# Substitutions in a minibinder against a glutamine amidotransferase domain

The target is a glutamine amidotransferase domain-containing protein from Pseudomonadota.

Target sequence: MITLIDNYDSFTFNLYHELLKKNDVQIFKNDEIKNNFIKIVNSKAVVISPGPSNPFNSGDCLELVNKIYSFMPILGVCLGHQILGVYFGVKIKVLKIPKHGKVSCIKINNDCKIYTGINKTFKATRYHSLYLEKQNFPNNLQITSQSTDDNILMSFKHKTYPIYGVQYHPESIETIDGSTILKNFIDIL

Starting binder sequence: QTLQERIEAILLEIARLVVRDLVREEGASMEEIKEELRGSESPLLRAIAEFLERNPGIFEALYREEQ

The predicted pose of the binder on its target:
């Protein structure tokens, strides 16, 4: 059983469907976390969805991360990546040119288990106006990829715990390697 | 507060909630709680099992709160 935290994302079903191909999945909205905390604790891992908000207005996601990151695998997607980043002290900034369903070339610049069997460069869909700043990146995190067009941080991992953030959308049909990336996260379990 | 002290404080908080739930919802004994947590596919529940095993006095106190 994997827990998917839904940040009220218009396309949560796409991420849910991709995860369901690989494991049983339960879904809770970001304001249903407290009432379902025991069910979340019973799961193998947590995935935090995209969403329209910002990482500081994401229901109880930051509190959930605080309680579980030392004990459970977490994958954050888009908004979820930003939530994980700000939790660990990464600064959030506004893109000069927002991305609205645009495909970027992503360069993998450090070894990471989620990229097993993935070419050093790959294409992924982006849908965001905010990004995590690379400058003064926290010592307990490692940047694992970045976009080649605008040099934006596209993924990171925690150095100690199995915590991964991806800014791009692995659930998008135009992210050809996205299903493999999601499978690689689940295989960490 | 050190990282380890913070981790153990969080484990105690979650252990209290988990023990309460197992007693209230399942009527579990202390032995049944240990077995269920050890056998869980959840890494967090297994960490709670190890925490309660290292701290039997804490486990007894948490269990007694629900009697």

All structures and binding effects described here are computed, and none has been measured.

## L17Y

L17Y probably impairs binding severely. In the starting design, our first baseline, L17 on the binder's first helix rests against target F37. With tyrosine, the binder cannot be placed reliably, perhaps because the rigid ring needs more room than this site offers.

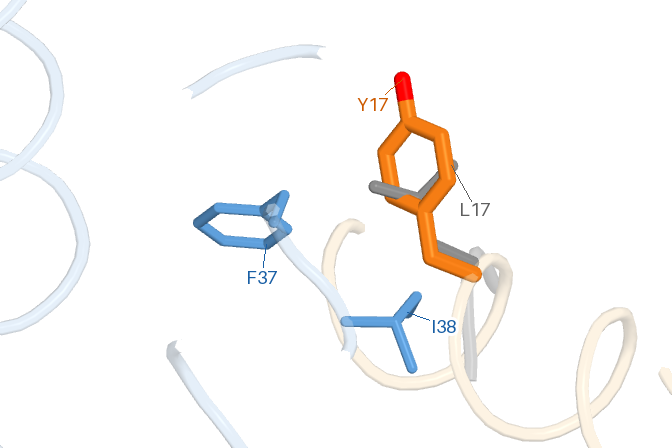
L17Y beside target F37 and I38, with the old side chain in gray, the new one in orange and target residues in blue. Throughout, dashed lines are the polar contacts of just the one model drawn; only those that persist from model to model count as bonds in the text.

## R6Y

The predicted verdict on R6Y is detrimental. Binder R6, on the first helix, hydrogen-bonds to target N66 and Y69, and tyrosine keeps only the N66 bond. Binder E41 also loses its hydrogen bond to the backbone of target M1, so the cost may not be purely local.

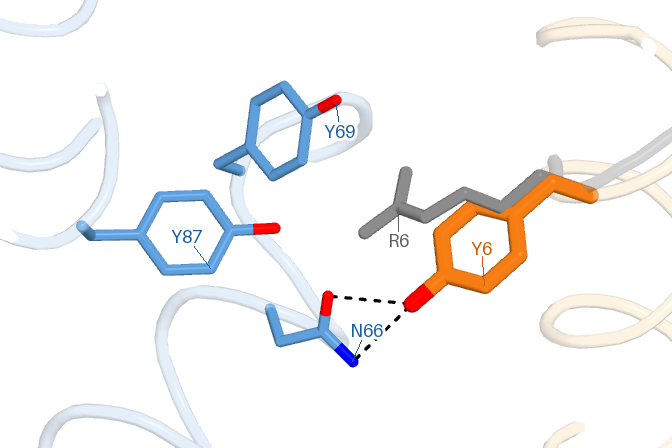
R6Y with target N66, Y69 and Y87.

## L44Q

The L44Q mutant is predicted to engage the target far less strongly than the baseline does. Binder L44, on the third helix, sits against target V41, F71 and M72. Glutamine yields no dependable complex, presumably because its polar amide suits this hydrophobic patch poorly.

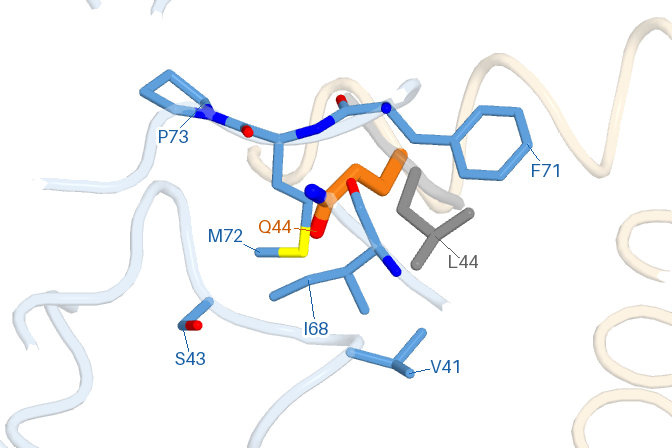
L44Q laid onto the baseline pose, among target V41, I68, F71 and M72.

## I14V

I14V probably weakens binding a great deal. Binder I14, on the first helix, touches target F37 and V41. Valine is just one carbon smaller, yet the binding mode becomes uncertain, suggesting that isoleucine's extra reach matters here.

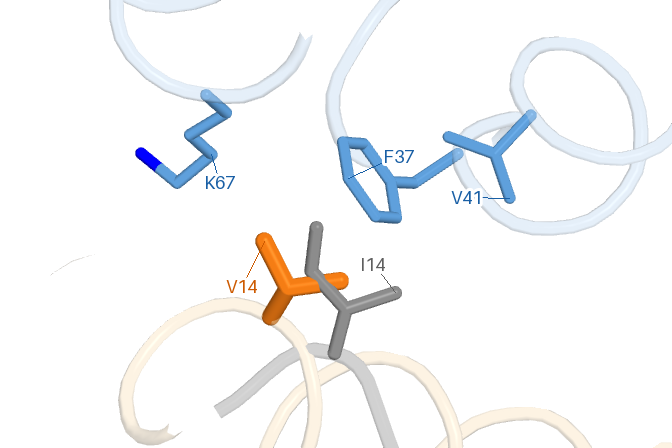
I14V with target F37, V41 and K67.

## I7V

For I7V, the computed verdict is unfavorable. Binder I7, on the first helix, lies against target S70 and F71, while valine reaches only F71. Binder I14 also loses target V41, and binder E41 its bond to the target M1 backbone. The shorter side chain may seat the binder less snugly.

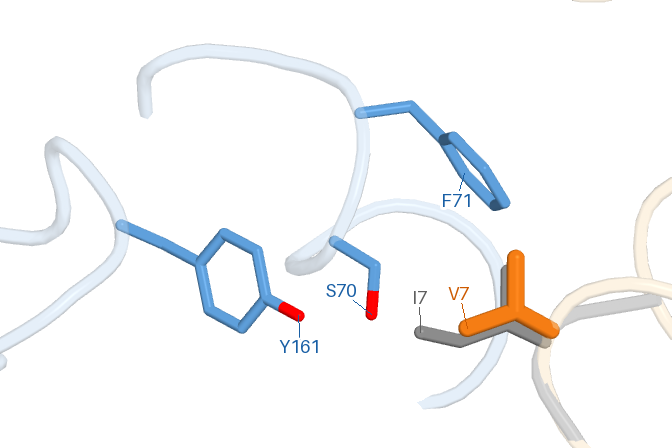
I7V near target S70, F71 and Y161.

## E41K

The E41K mutant is expected to hold the target much more weakly than the baseline does. E41, in a binder loop, packs and forms a salt bridge with target K44, and hydrogen-bonds to the target M1 backbone. Lysine gives no trustworthy pose, plausibly because it turns attraction to K44 into repulsion.

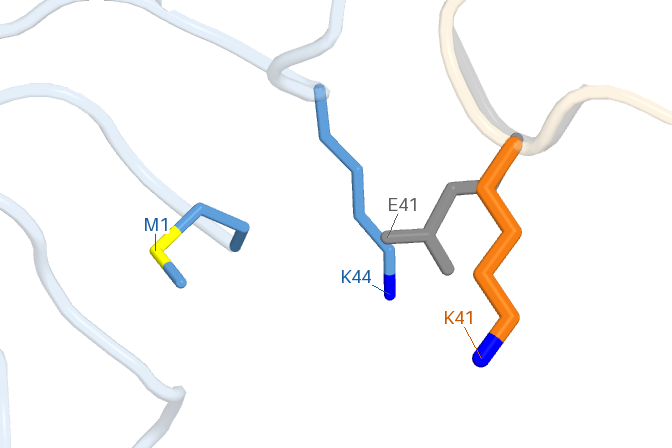
E41K superimposed on the baseline pose, beside target M1 and K44.

## L17F

L17F probably damages binding badly. The leucine contact with target F37 again gives way to an unresolved binding mode. Phenylalanine lacks tyrosine's hydroxyl, so the ring itself is the likely problem at binder position 17.

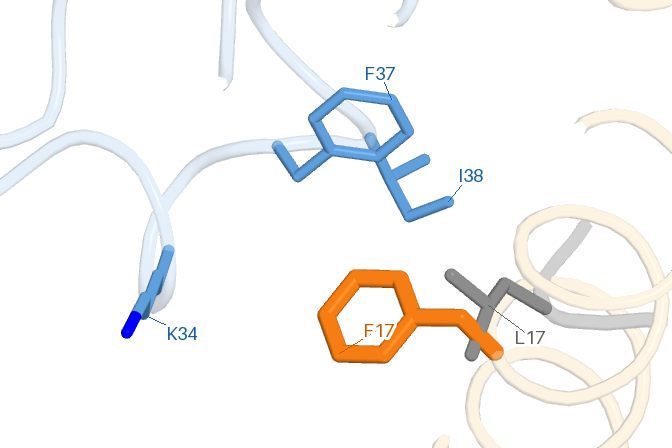
L17F with target K34, F37 and I38.

## I7R

The predicted verdict on I7R is strongly beneficial. Arginine keeps isoleucine's packing against target S70 and F71 and adds a hydrogen bond to the S70 backbone, although binder R6 loses its bond to target Y69. The long side chain seems to do two jobs, covering the surface that valine only partly reached while offering a donor to the backbone carbonyl. This mutant becomes the baseline.

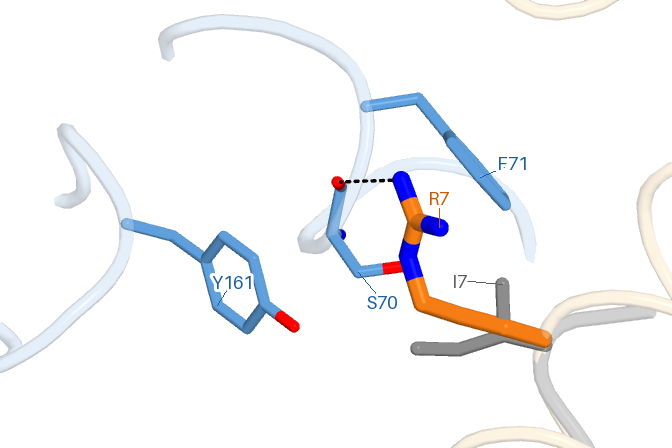
I7R alongside target S70, F71 and Y161.

## P43E

The P43E mutant is predicted to bind far less strongly than the new baseline. P43, on the binder's third helix, nestles against target K44 and M72. Glutamate might in principle pair with that lysine, but no convincing complex emerges. Proline's compact nonpolar ring, its restraint on the backbone, or both may be needed.

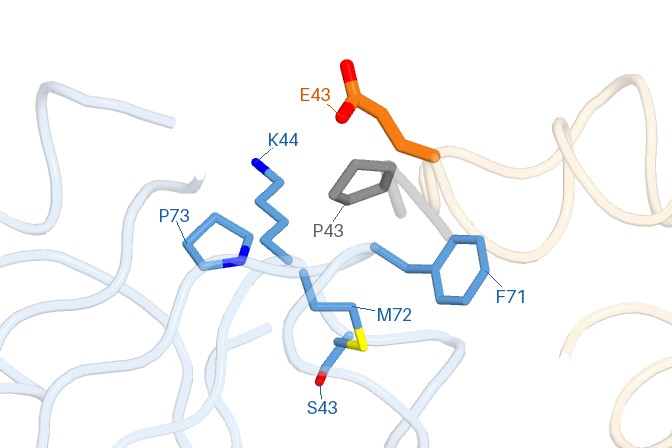
P43E near target K44, M72 and P73.

## R6E

R6E probably makes little difference to binding. In this baseline, binder R6 hydrogen-bonds to target N66 and Y87, whereas glutamate makes no lasting contact. Those bonds therefore look dispensable, at least alongside binder R7, and a lost bond alone may not explain the earlier tyrosine result. The baseline keeps R6.

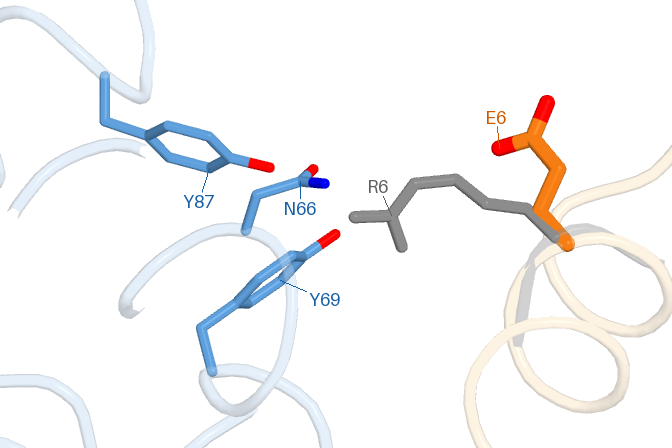
R6E with target N66, Y69 and Y87.

## L44W

For L44W, the modelled verdict is severely detrimental. Where leucine fits against target V41, F71 and M72, tryptophan leaves the binder without a well-defined position. Hydrophobicity alone appears insufficient, and the indole is probably too large.

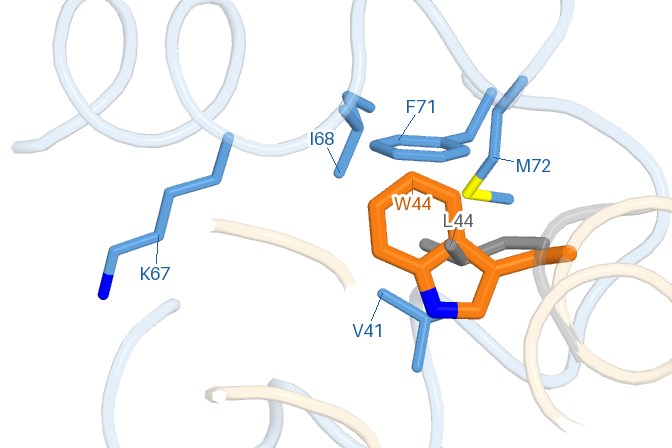
L44W among target V41, I68, F71 and M72.

## E41F

The E41F mutant is predicted to engage the target less strongly than the baseline does. Phenylalanine still lies against target K44 but cannot form glutamate's salt bridge. Together with E41K, this points to charge at binder position 41: removing it is costly, and reversing it appears worse.

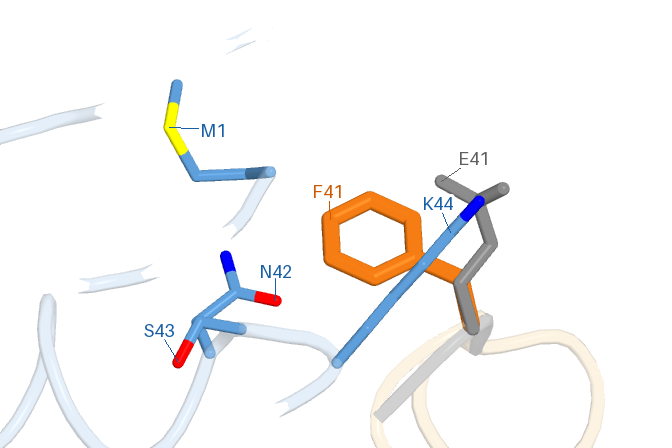
E41F beside target M1 and K44.

## L44V

L44V probably impairs binding. Valine touches the same target residues as leucine, V41, F71 and M72, but neighboring binder L45 loses its contact with V41. A shorter, beta-branched side chain may fill the site less well even with the same partners.

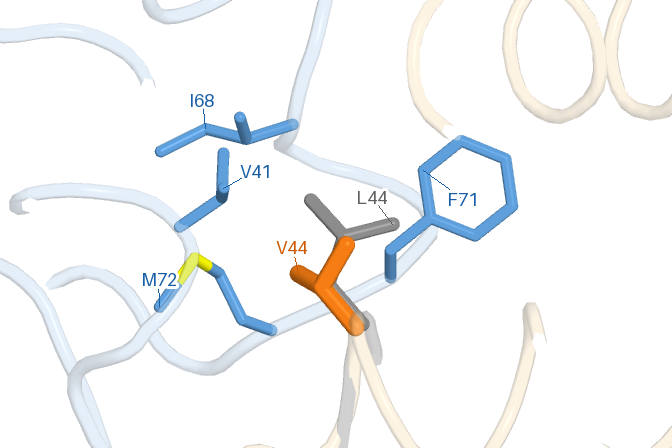
L44V with target V41, I68, F71 and M72.

## L45Y

The computed verdict on L45Y is beneficial. On the binder's third helix, tyrosine packs against target V41 and N42 just as leucine does, while binder I14 loses contact with V41. The ring may cover this partly polar surface more fully, though the contacts do not establish why it helps. Y45 joins R7 in the baseline.

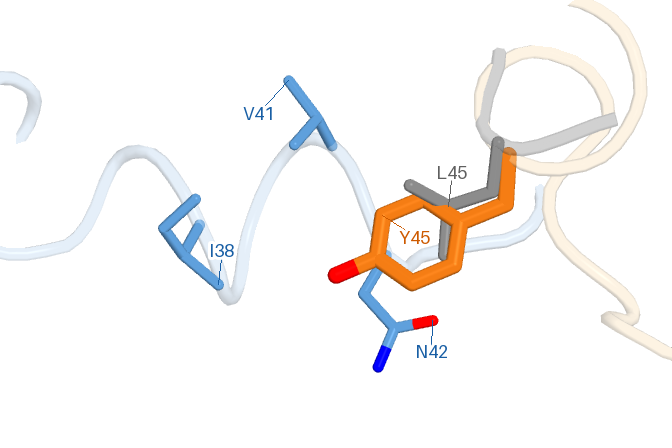
L45Y near target I38, V41 and N42.

## L44M

The L44M mutant is expected to bind about as strongly as the I7R/L45Y baseline. Methionine retains target V41, F71 and M72 and also reaches I68, while binder S42 loses its hydrogen bond to the target S43 backbone. Flexible, nonpolar and close to leucine in volume, it seems to fit without a net gain. The baseline keeps L44.

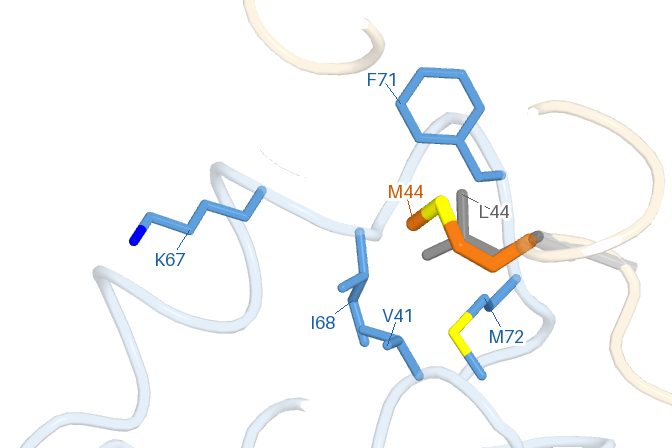
L44M among target V41, I68, F71 and M72.

## L17E

L17E probably leaves binding much as it is. Glutamate preserves leucine's contact with target F37, perhaps through its methylenes, with the carboxylate facing solvent. Shape may thus matter more than hydrophobicity at binder position 17, although the aromatics were tried on an earlier baseline. L17 stays.

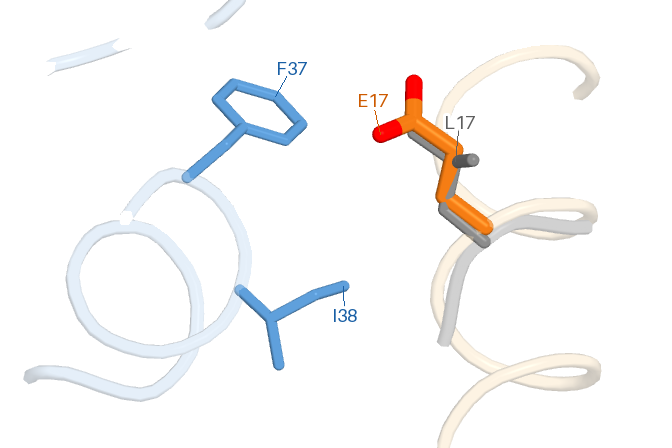
L17E beside target F37 and I38.

## S29N

For S29N, the predicted verdict is inconsequential. Neither serine nor asparagine at this binder loop position makes a persistent contact with the target, which fits a mild polar exchange away from the interface. The baseline is unchanged.

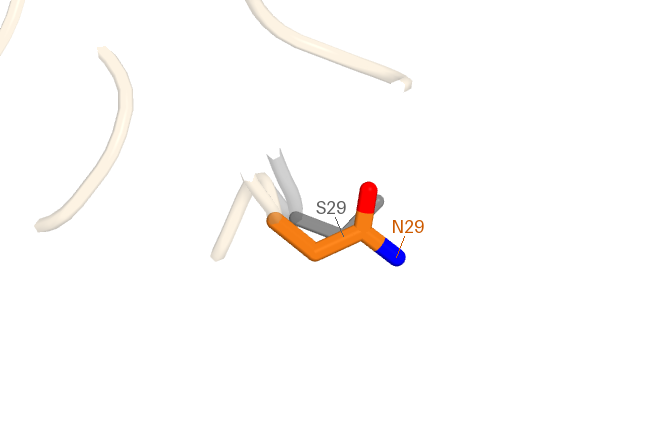
S29N, with no target residue near enough to draw.

## L44F

The L44F mutant is predicted to engage the target less strongly than the baseline does. Phenylalanine keeps target V41, F71 and M72 and adds I68. New hydrogen bonds also link binder R6 to the target N66 backbone, binder R7 to target S70, and binder S40 to target N42. These gains do not explain the decline, but the rigid ring may fit awkwardly, a milder version of tryptophan's apparent problem. L44 is retained.

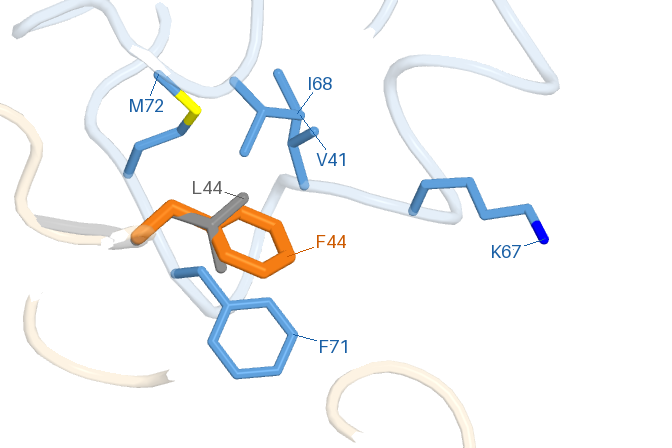
L44F with target V41, I68, F71 and M72.

## The final design and what the target favors

The best design is I7R/L45Y, with a confidently modelled interface and far better predicted binding than the starting design.

Final binder sequence: QTLQERREAILLEIARLVVRDLVREEGASMEEIKEELRGSESPLYRAIAEFLERNPGIFEALYREEQ

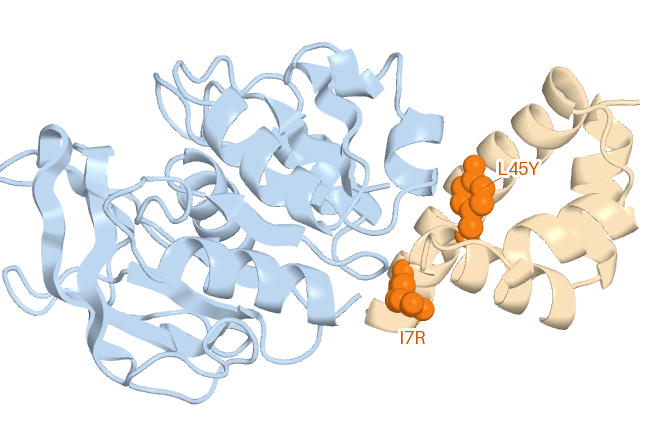
The final complex, with the target in pale blue, the binder in pale orange and the substituted side chains R7 and Y45 as orange spheres.

The predictions favor closely fitted nonpolar side chains against target F37, V41, F71 and M72. Binder position 44 does best with leucine or methionine, and poorly with smaller, polar or aromatic replacements. Binder position 14 prefers isoleucine to valine, and 43 prefers proline to glutamate. Binder position 17 accepts leucine or glutamate, but aromatic rings are best avoided there, whereas tyrosine is favored at 45, over target V41 and N42.

Among polar contacts, the predictions favor arginine at binder position 7, long enough to pack against target F71 and bond to the S70 backbone. They also favor glutamate at binder position 41, opposite target K44, where a positive charge is especially costly. Binder position 6 tolerates glutamate but not tyrosine, and 29 tolerates asparagine. Binder I10, L11, D21 and S42 also contact the target, but their preferences remain untested.